The target is steroid Delta-isomerase from Actinomycetes.

Target sequence: MPTHEEIEKIVRRYLSAAAMGTGEEIADLYSPEATVEDPVGTPAHVGRDQIVEFYQSVRGGEREIELLTLRIAANTAAFHFRVTTKIDDTTVVVEPIDVMTFDDDARIVSMKAIWSPSDLQTQG

Starting binder sequence: LSDLEILKASAKYDEEKKILYIDIIFRLNGKIYRAEVNFPLSKKDAEKILNMMKNPRAKEWLIRQIIQRVANKLDGKEGIGISVREENV

Structure prediction before any mutation:
């Protein structure tokens, strides 16, 4: 079972890669057969090829990410963070809560992003 | 999704049901698809999305976020408030 410190390191690496990295860099944090459900209630992305494609395709605009709260118990992390995306004069902000489970090698096995369209904030 | 082309996208808010409907026609890998998405939203929240869609680049960004979240189910319907089908034309 990964340590608290190992899990926190992966969560922070995930957020850094989500902000400024590539889909491949994000997918490298996942186990080969991992699932991503983002947001919860939409079709899951399963396995490396789908996860790479998902993260690569949702990139766009100028993006900043801020970790607000992180909680870790056993092999599970739940964290609240803010994503700010600027597209021309429009600023879009969403503050999901993600839940990740990890395997013994500290790779992400399951990621569920909890947010809905009603959480979306716009300025501009 | 380097071959993704958005052909048509529109949105309509139903005040009685409090649902924002987004209807998208797109081409991916030579095939045409239609995505029908339902977002339960207040009028205030729906108006934020509708106003965002007035900017063409912000609209395209939003539609790509939606399509990517449904594209891995192109052969069937799945997920609450989401349906995707191949369009016969």

All structures and effects on binding described here are computed predictions, and only experiments could confirm them.

## Variant 1: Ser2Glu

Problem: The binder's Ser2 sits in a loop and makes no lasting contact with the target. What does adding a negative charge through Ser2Glu do?

Solution: The substitution is predicted to be harmless but brings no gain, so the starting design remains the incumbent, the best so far. Glu2 also finds no steady partner, which probably explains the tie.

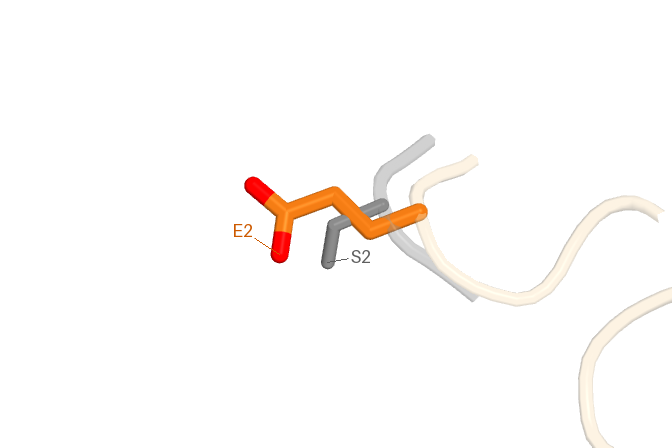
Ser2Glu, with the old side chain in gray and the new in orange; target residues, blue elsewhere, are too distant to be drawn. The close-ups each come from a single predicted structure, whose polar contacts are dashed; the text follows the consensus of the predictions, so the two can differ.

## Variant 2: Gln68Leu

Problem: Gln68, in the binder's second helix, lies against the target's Phe54, Ser57 and Val58, and hydrogen-bonds to Ser57 and the Glu53 backbone. How does the nonpolar Gln68Leu compare?

Solution: The prediction is about level, and the incumbent stays. Leu68 still touches Ser57 and Val58, but glutamine's hydrogen bonds disappear, as does a backbone bond between binder Ile80 and target Gly41. Binder Arg69 gains contact with target Pro39. The lost bonds appear to offer little net benefit.

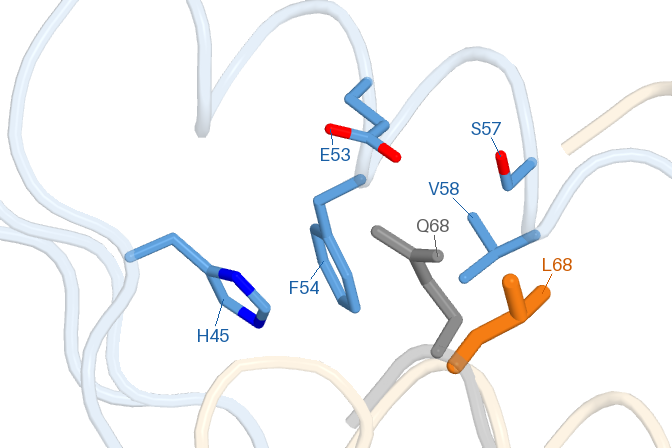
Gln68Leu beside the target's Glu53, Phe54, Ser57 and Val58.

## Variant 3: Arg69Phe

Problem: In the same binder helix, Arg69 forms a salt bridge with target Asp38, hydrogen-bonds to its backbone, and rests against both Asp38 and Phe54. What happens with Arg69Phe?

Solution: This variant comes out far behind in the prediction and is dropped. It cannot be placed reliably on the target, so its contacts are unknown. A broad, rigid ring may fit poorly where a flexible chain lay.

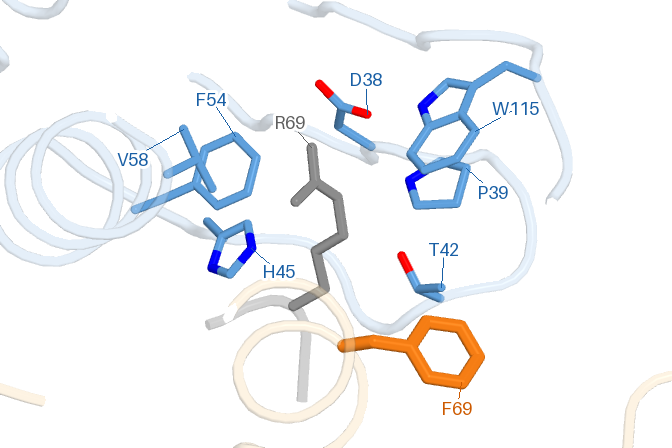
Arg69Phe among target residues including Asp38, Pro39, Phe54 and Trp115.

## Variant 4: Trp61Pro

Problem: The binder's Trp61, also in the second helix, spreads across target Gly60, Thr85, Ile87 and Val92. What is the effect of Trp61Pro?

Solution: It is predicted to be very harmful, and tryptophan stays. No trustworthy bound arrangement emerges. Proline removes a large nonpolar surface and lacks the backbone NH that helices use for hydrogen bonding, so lost packing and a distorted helix are both plausible causes.

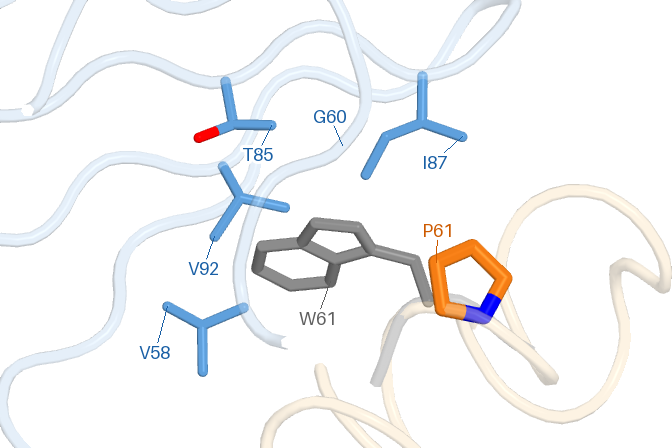
Trp61Pro, overlaid on the earlier design's pose, with target Gly60, Thr85, Ile87 and Val92.

## Variant 5: Gln65Arg

Problem: One helical turn along, the binder's Gln65 touches target Val58 and hydrogen-bonds to its backbone. How does Gln65Arg fare?

Solution: The variant falls behind in the prediction and is set aside. Its position on the target is uncertain, leaving no contacts to explain the loss. Arginine can donate hydrogen bonds too, but its length or charge may not suit this spot.

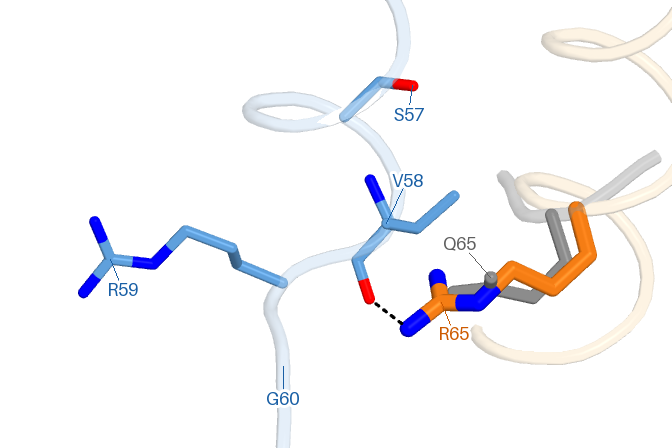
Gln65Arg near the target's Ser57, Val58, Arg59 and Gly60.

## Variant 6: Asn72Met

Problem: Asn72, in the loop after the binder's second helix, hydrogen-bonds to the backbone of target Ala44. What follows from Asn72Met?

Solution: The predicted effect is neutral, so the incumbent is unchanged. Met72 gives up the hydrogen bond and lies against target His45, Gln50 and Glu53. The new packing may roughly repay the loss.

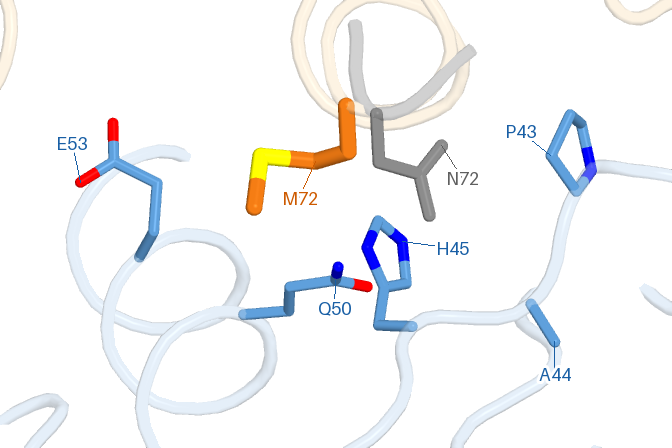
Asn72Met with the target's Ala44, His45, Gln50 and Glu53.

## Variant 7: Ile49Tyr

Problem: Ile49, in the binder's first helix, has no consistent contact with the target. Does Ile49Tyr make a difference?

Solution: It comes out far ahead in the prediction and becomes the incumbent. Tyr49 presses against target Pro117 and Leu120 and hydrogen-bonds to the Pro117 backbone. Binder Lys48 now engages Leu120 too, and binder Asn72 bonds to target Gln50, while binder Gln68 loses touch with target Val58. Tyrosine probably spans a gap that isoleucine cannot, offering a ring to nonpolar side chains and a hydroxyl to the backbone.

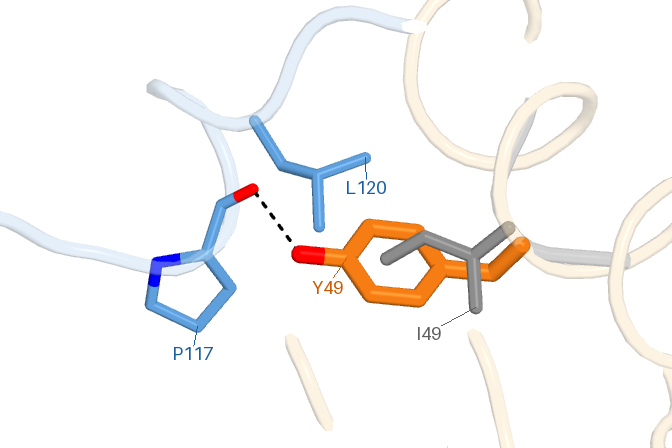
Ile49Tyr beside the target's Pro117 and Leu120.

## Variant 8: Arg69Met

Problem: In the new incumbent, binder Arg69 keeps its salt bridge and hydrogen bond to target Asp38 and touches Pro39 and Phe54. What does removing its charge with Arg69Met do?

Solution: The substitution is predicted to be harmless, though without a gain it is not adopted. Met69 settles against target Pro39, Thr42 and Trp115. Packing can apparently replace the salt bridge, which suggests that phenylalanine's trouble here lies more in shape than in missing charge.

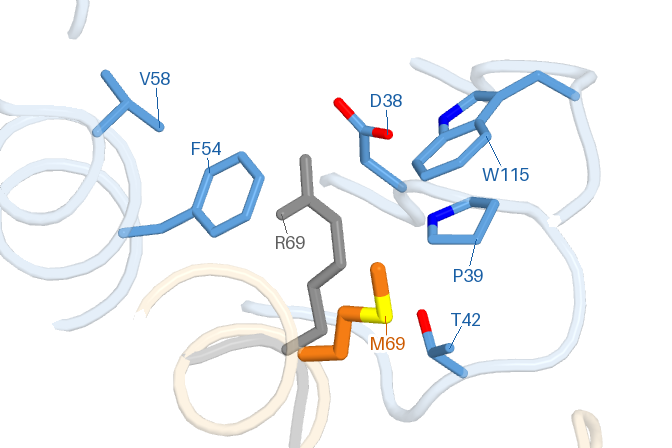
Arg69Met with the target's Asp38, Pro39, Thr42, Phe54 and Trp115.

## Variant 9: Ile80Val

Problem: The binder's loop residue Ile80 rests on target Gly41. Does trimming one carbon through Ile80Val matter?

Solution: The two designs are about even in the prediction, and isoleucine stays. Val80 still meets Gly41, so the extra carbon seems dispensable in this design. Contacts gained between binder Leu1 and target Ser57, and binder Gln68 and target Val58, bring no clear advantage.

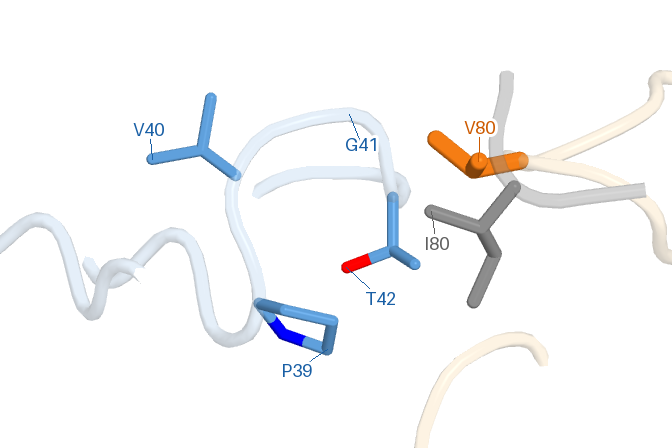
Ile80Val alongside the target's Pro39, Val40, Gly41 and Thr42.

## Variant 10: Asn72Pro

Problem: The binder's Asn72 now hydrogen-bonds to target Gln50 as well as the Ala44 backbone. How does this loop respond to Asn72Pro?

Solution: Proline is predicted to be helpful and is carried forward. Pro72 nestles against target Pro43, Ala44 and His45. Binder Gln68 gains a backbone hydrogen bond with His45, and binder Arg69 adds packing against target Asp38 and Trp115. Since methionine only ties here, nonpolar character alone seems insufficient; proline's compact ring may both fit the target's loop and steady the binder's.

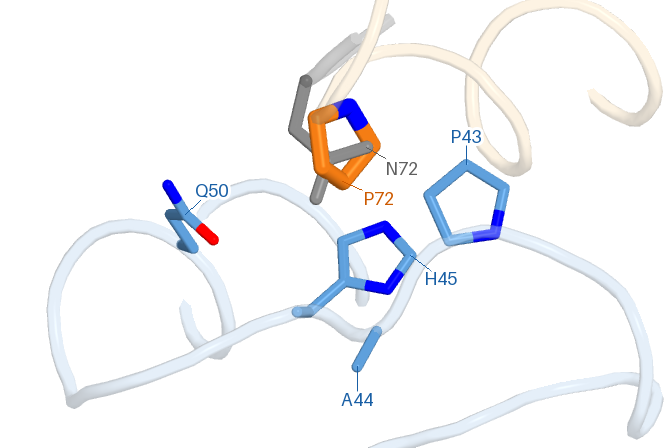
Asn72Pro next to the target's Pro43, Ala44, His45 and Gln50.

## Variant 11: Tyr49Leu

Problem: The binder's Tyr49 contacts target Pro117 and Leu120 and bonds to the Pro117 backbone. Where does Tyr49Leu land?

Solution: Far behind in the prediction, so tyrosine is retained. Leu49 only grazes Leu120. Binder Lys48 loses its packing there too, and binder Gln68 parts from target His45 and Phe54. Leucine and isoleucine both seem to lack the necessary reach, although these variants cannot separate the value of tyrosine's ring from that of its hydroxyl.

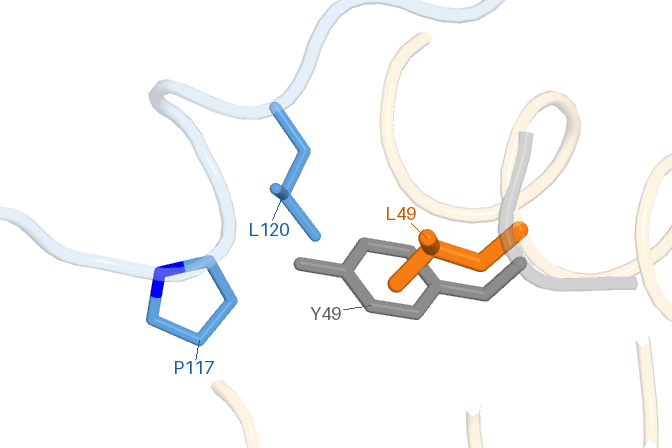
Tyr49Leu with the target's Pro117 and Leu120.

## Variant 12: Gln68Ala

Problem: The binder's Gln68 currently touches target Phe54 and Ser57, with a hydrogen bond to Ser57 and a backbone bond with His45. What happens when Gln68Ala cuts the side chain to a methyl group?

Solution: The variant comes out ahead in the prediction and takes over as incumbent. Ala68 keeps only the Phe54 contact. Binder Leu1 gains packing against target Ser57, while binder Arg69 loses target Trp115. The contacts do not explain the gain. Alanine may help by favoring the helix while taking up less room than glutamine or leucine.

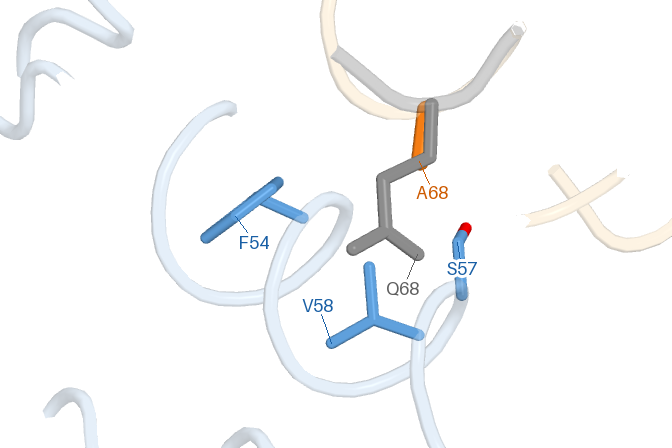
Gln68Ala facing the target's Phe54, Ser57 and Val58.

## Variant 13: Arg69Met beside Ala68

Problem: Binder Arg69 still has its salt bridge and hydrogen bond to target Asp38, and lies against Asp38, Pro39 and Phe54. With alanine next door, how does Arg69Met fare?

Solution: It is again predicted to be harmless, with no advantage to displace arginine. Met69 returns to target Pro39, Thr42 and Trp115, supporting the idea that this site accepts flexible chains of quite different chemistry.

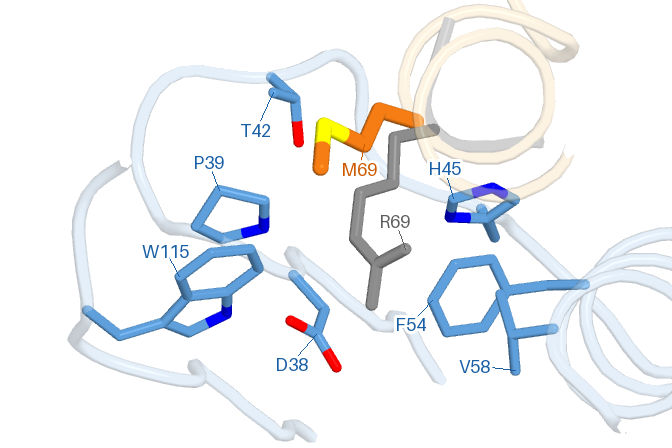
Arg69Met amid target residues including Asp38, Pro39, Thr42 and Trp115.

## Variant 14: Asn55Lys

Problem: Asn55, in the loop between the binder's helices, only brushes target Asp88 and Thr90. What does the longer, positive side chain of Asn55Lys do?

Solution: The prediction hardly moves, and the incumbent stands. Lys55 forms a salt bridge with target Asp89 and hydrogen-bonds to Thr90 and the Gly124 backbone, while binder Lys48 loses contact with target Thr122. The new polar bonds may barely cover the cost of displacing water and restraining lysine.

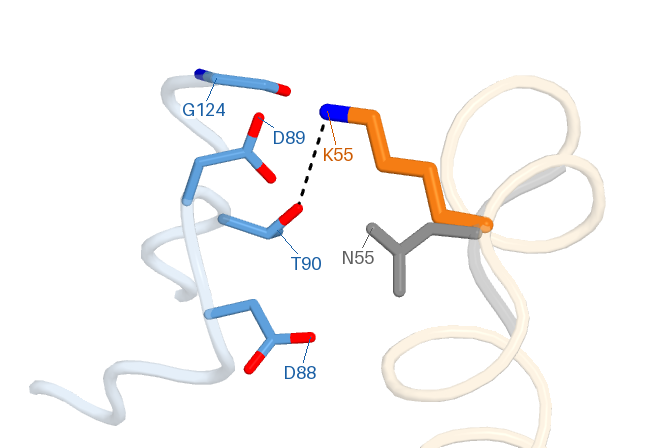
Asn55Lys near the target's Asp88, Asp89, Thr90 and Gly124.

## Variant 15: Ser2Ala

Problem: The binder's Ser2 now makes glancing contact with target Glu53. Does removing its hydroxyl through Ser2Ala change anything?

Solution: The result is a predicted tie, and serine stays. Ala2 skims Glu53 just as lightly, and binder Lys48 loses its contact with target Thr122. Like the glutamate variant, this suggests that position 2 contributes little.

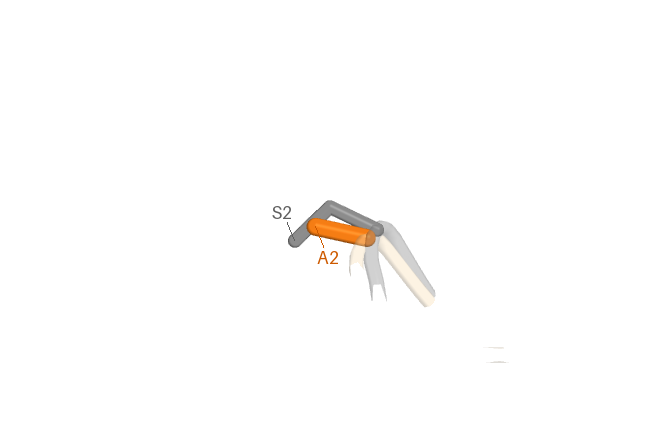
Ser2Ala, with no target residue near enough to be shown.

## Variant 16: Glu78Phe

Problem: Glu78, in the binder's fourth strand, leans on target Pro43. What comes of trading its charge for an aromatic ring with Glu78Phe?

Solution: The substitution is predicted to be helpful, and this variant becomes the incumbent. Phe78 also contacts Pro43, while binder Ile80 leaves target Gly41 and gains Pro39 and Pro117. Aromatic faces often pair well with proline rings, so a better match to Pro43 is a likely reason, perhaps aided by the repacking of Ile80.

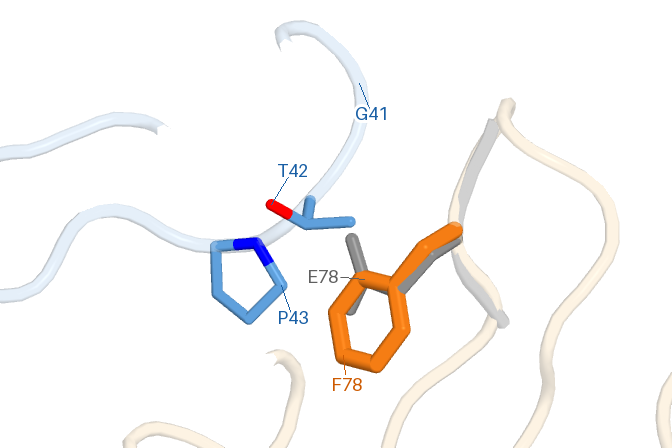
Glu78Phe beside the target's Gly41, Thr42 and Pro43.

## Variant 17: Leu1His

Problem: Leu1, at the binder's N-terminus, makes backbone hydrogen bonds with target Glu53 and Ser57 and rests against Ser57. How does Leu1His compare?

Solution: It draws level in the prediction and is not kept. His1 has only faint contact with target Glu53 and Gln56. However, binder Ser2 now bonds to Glu53, and binder Ala68 engages target His45 and Phe54, which may offset the loss.

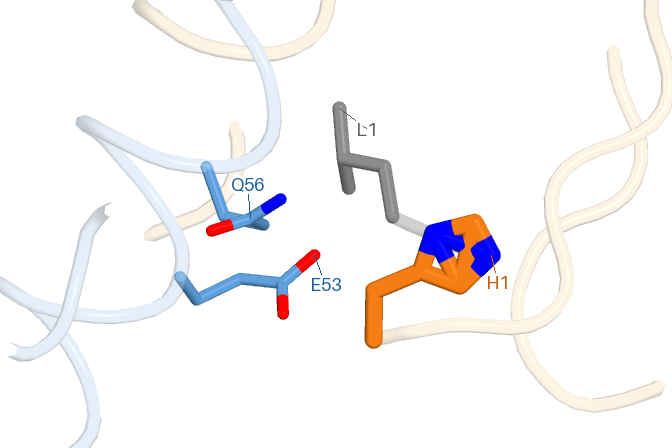
Leu1His, with the old binder overlaid on the new pose, near target Glu53 and Gln56.

## The resulting design

The best design overall is variant 16, which carries Ile49Tyr, Gln68Ala, Asn72Pro and Glu78Phe. It comes out far ahead of the start in the prediction, and its interface is modelled with confidence.

Final binder sequence: LSDLEILKASAKYDEEKKILYIDIIFRLNGKIYRAEVNFPLSKKDAEKYLNMMKNPRAKEWLIRQIIARVAPKLDGKFGIGISVREENV

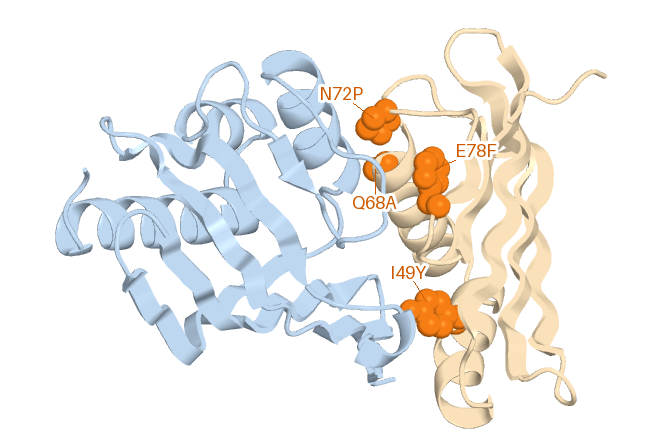
The final complex, with the target in pale blue, the binder in pale orange and side chains that differ from the start as orange spheres.

## What this target wants from a binder

The predictions favor two aromatic anchors on the binder: Tyr49 against target Pro117 and Leu120, and Trp61 across target Gly60, Thr85, Ile87 and Val92, although proline is the only alternative tried at 61. Around target Pro43, they favor proline at binder position 72 and phenylalanine at 78.

Along the binder's second helix, the preferred pattern is glutamine at 65 to bond with the target's Val58 backbone, a small alanine at 68, and a long, flexible chain at 69. There, arginine paired with target Asp38 and methionine packed near target Trp115 are predicted to serve about equally.

The choices to avoid in the binder are leucine or isoleucine at 49, proline at 61, arginine at 65 and phenylalanine at 69. The substitutions tried at 1, 2, 55 and 80 make little difference, even when they add a salt bridge. Overall, the predictions favor side chains whose shape suits the target's surface, especially rings placed against its prolines.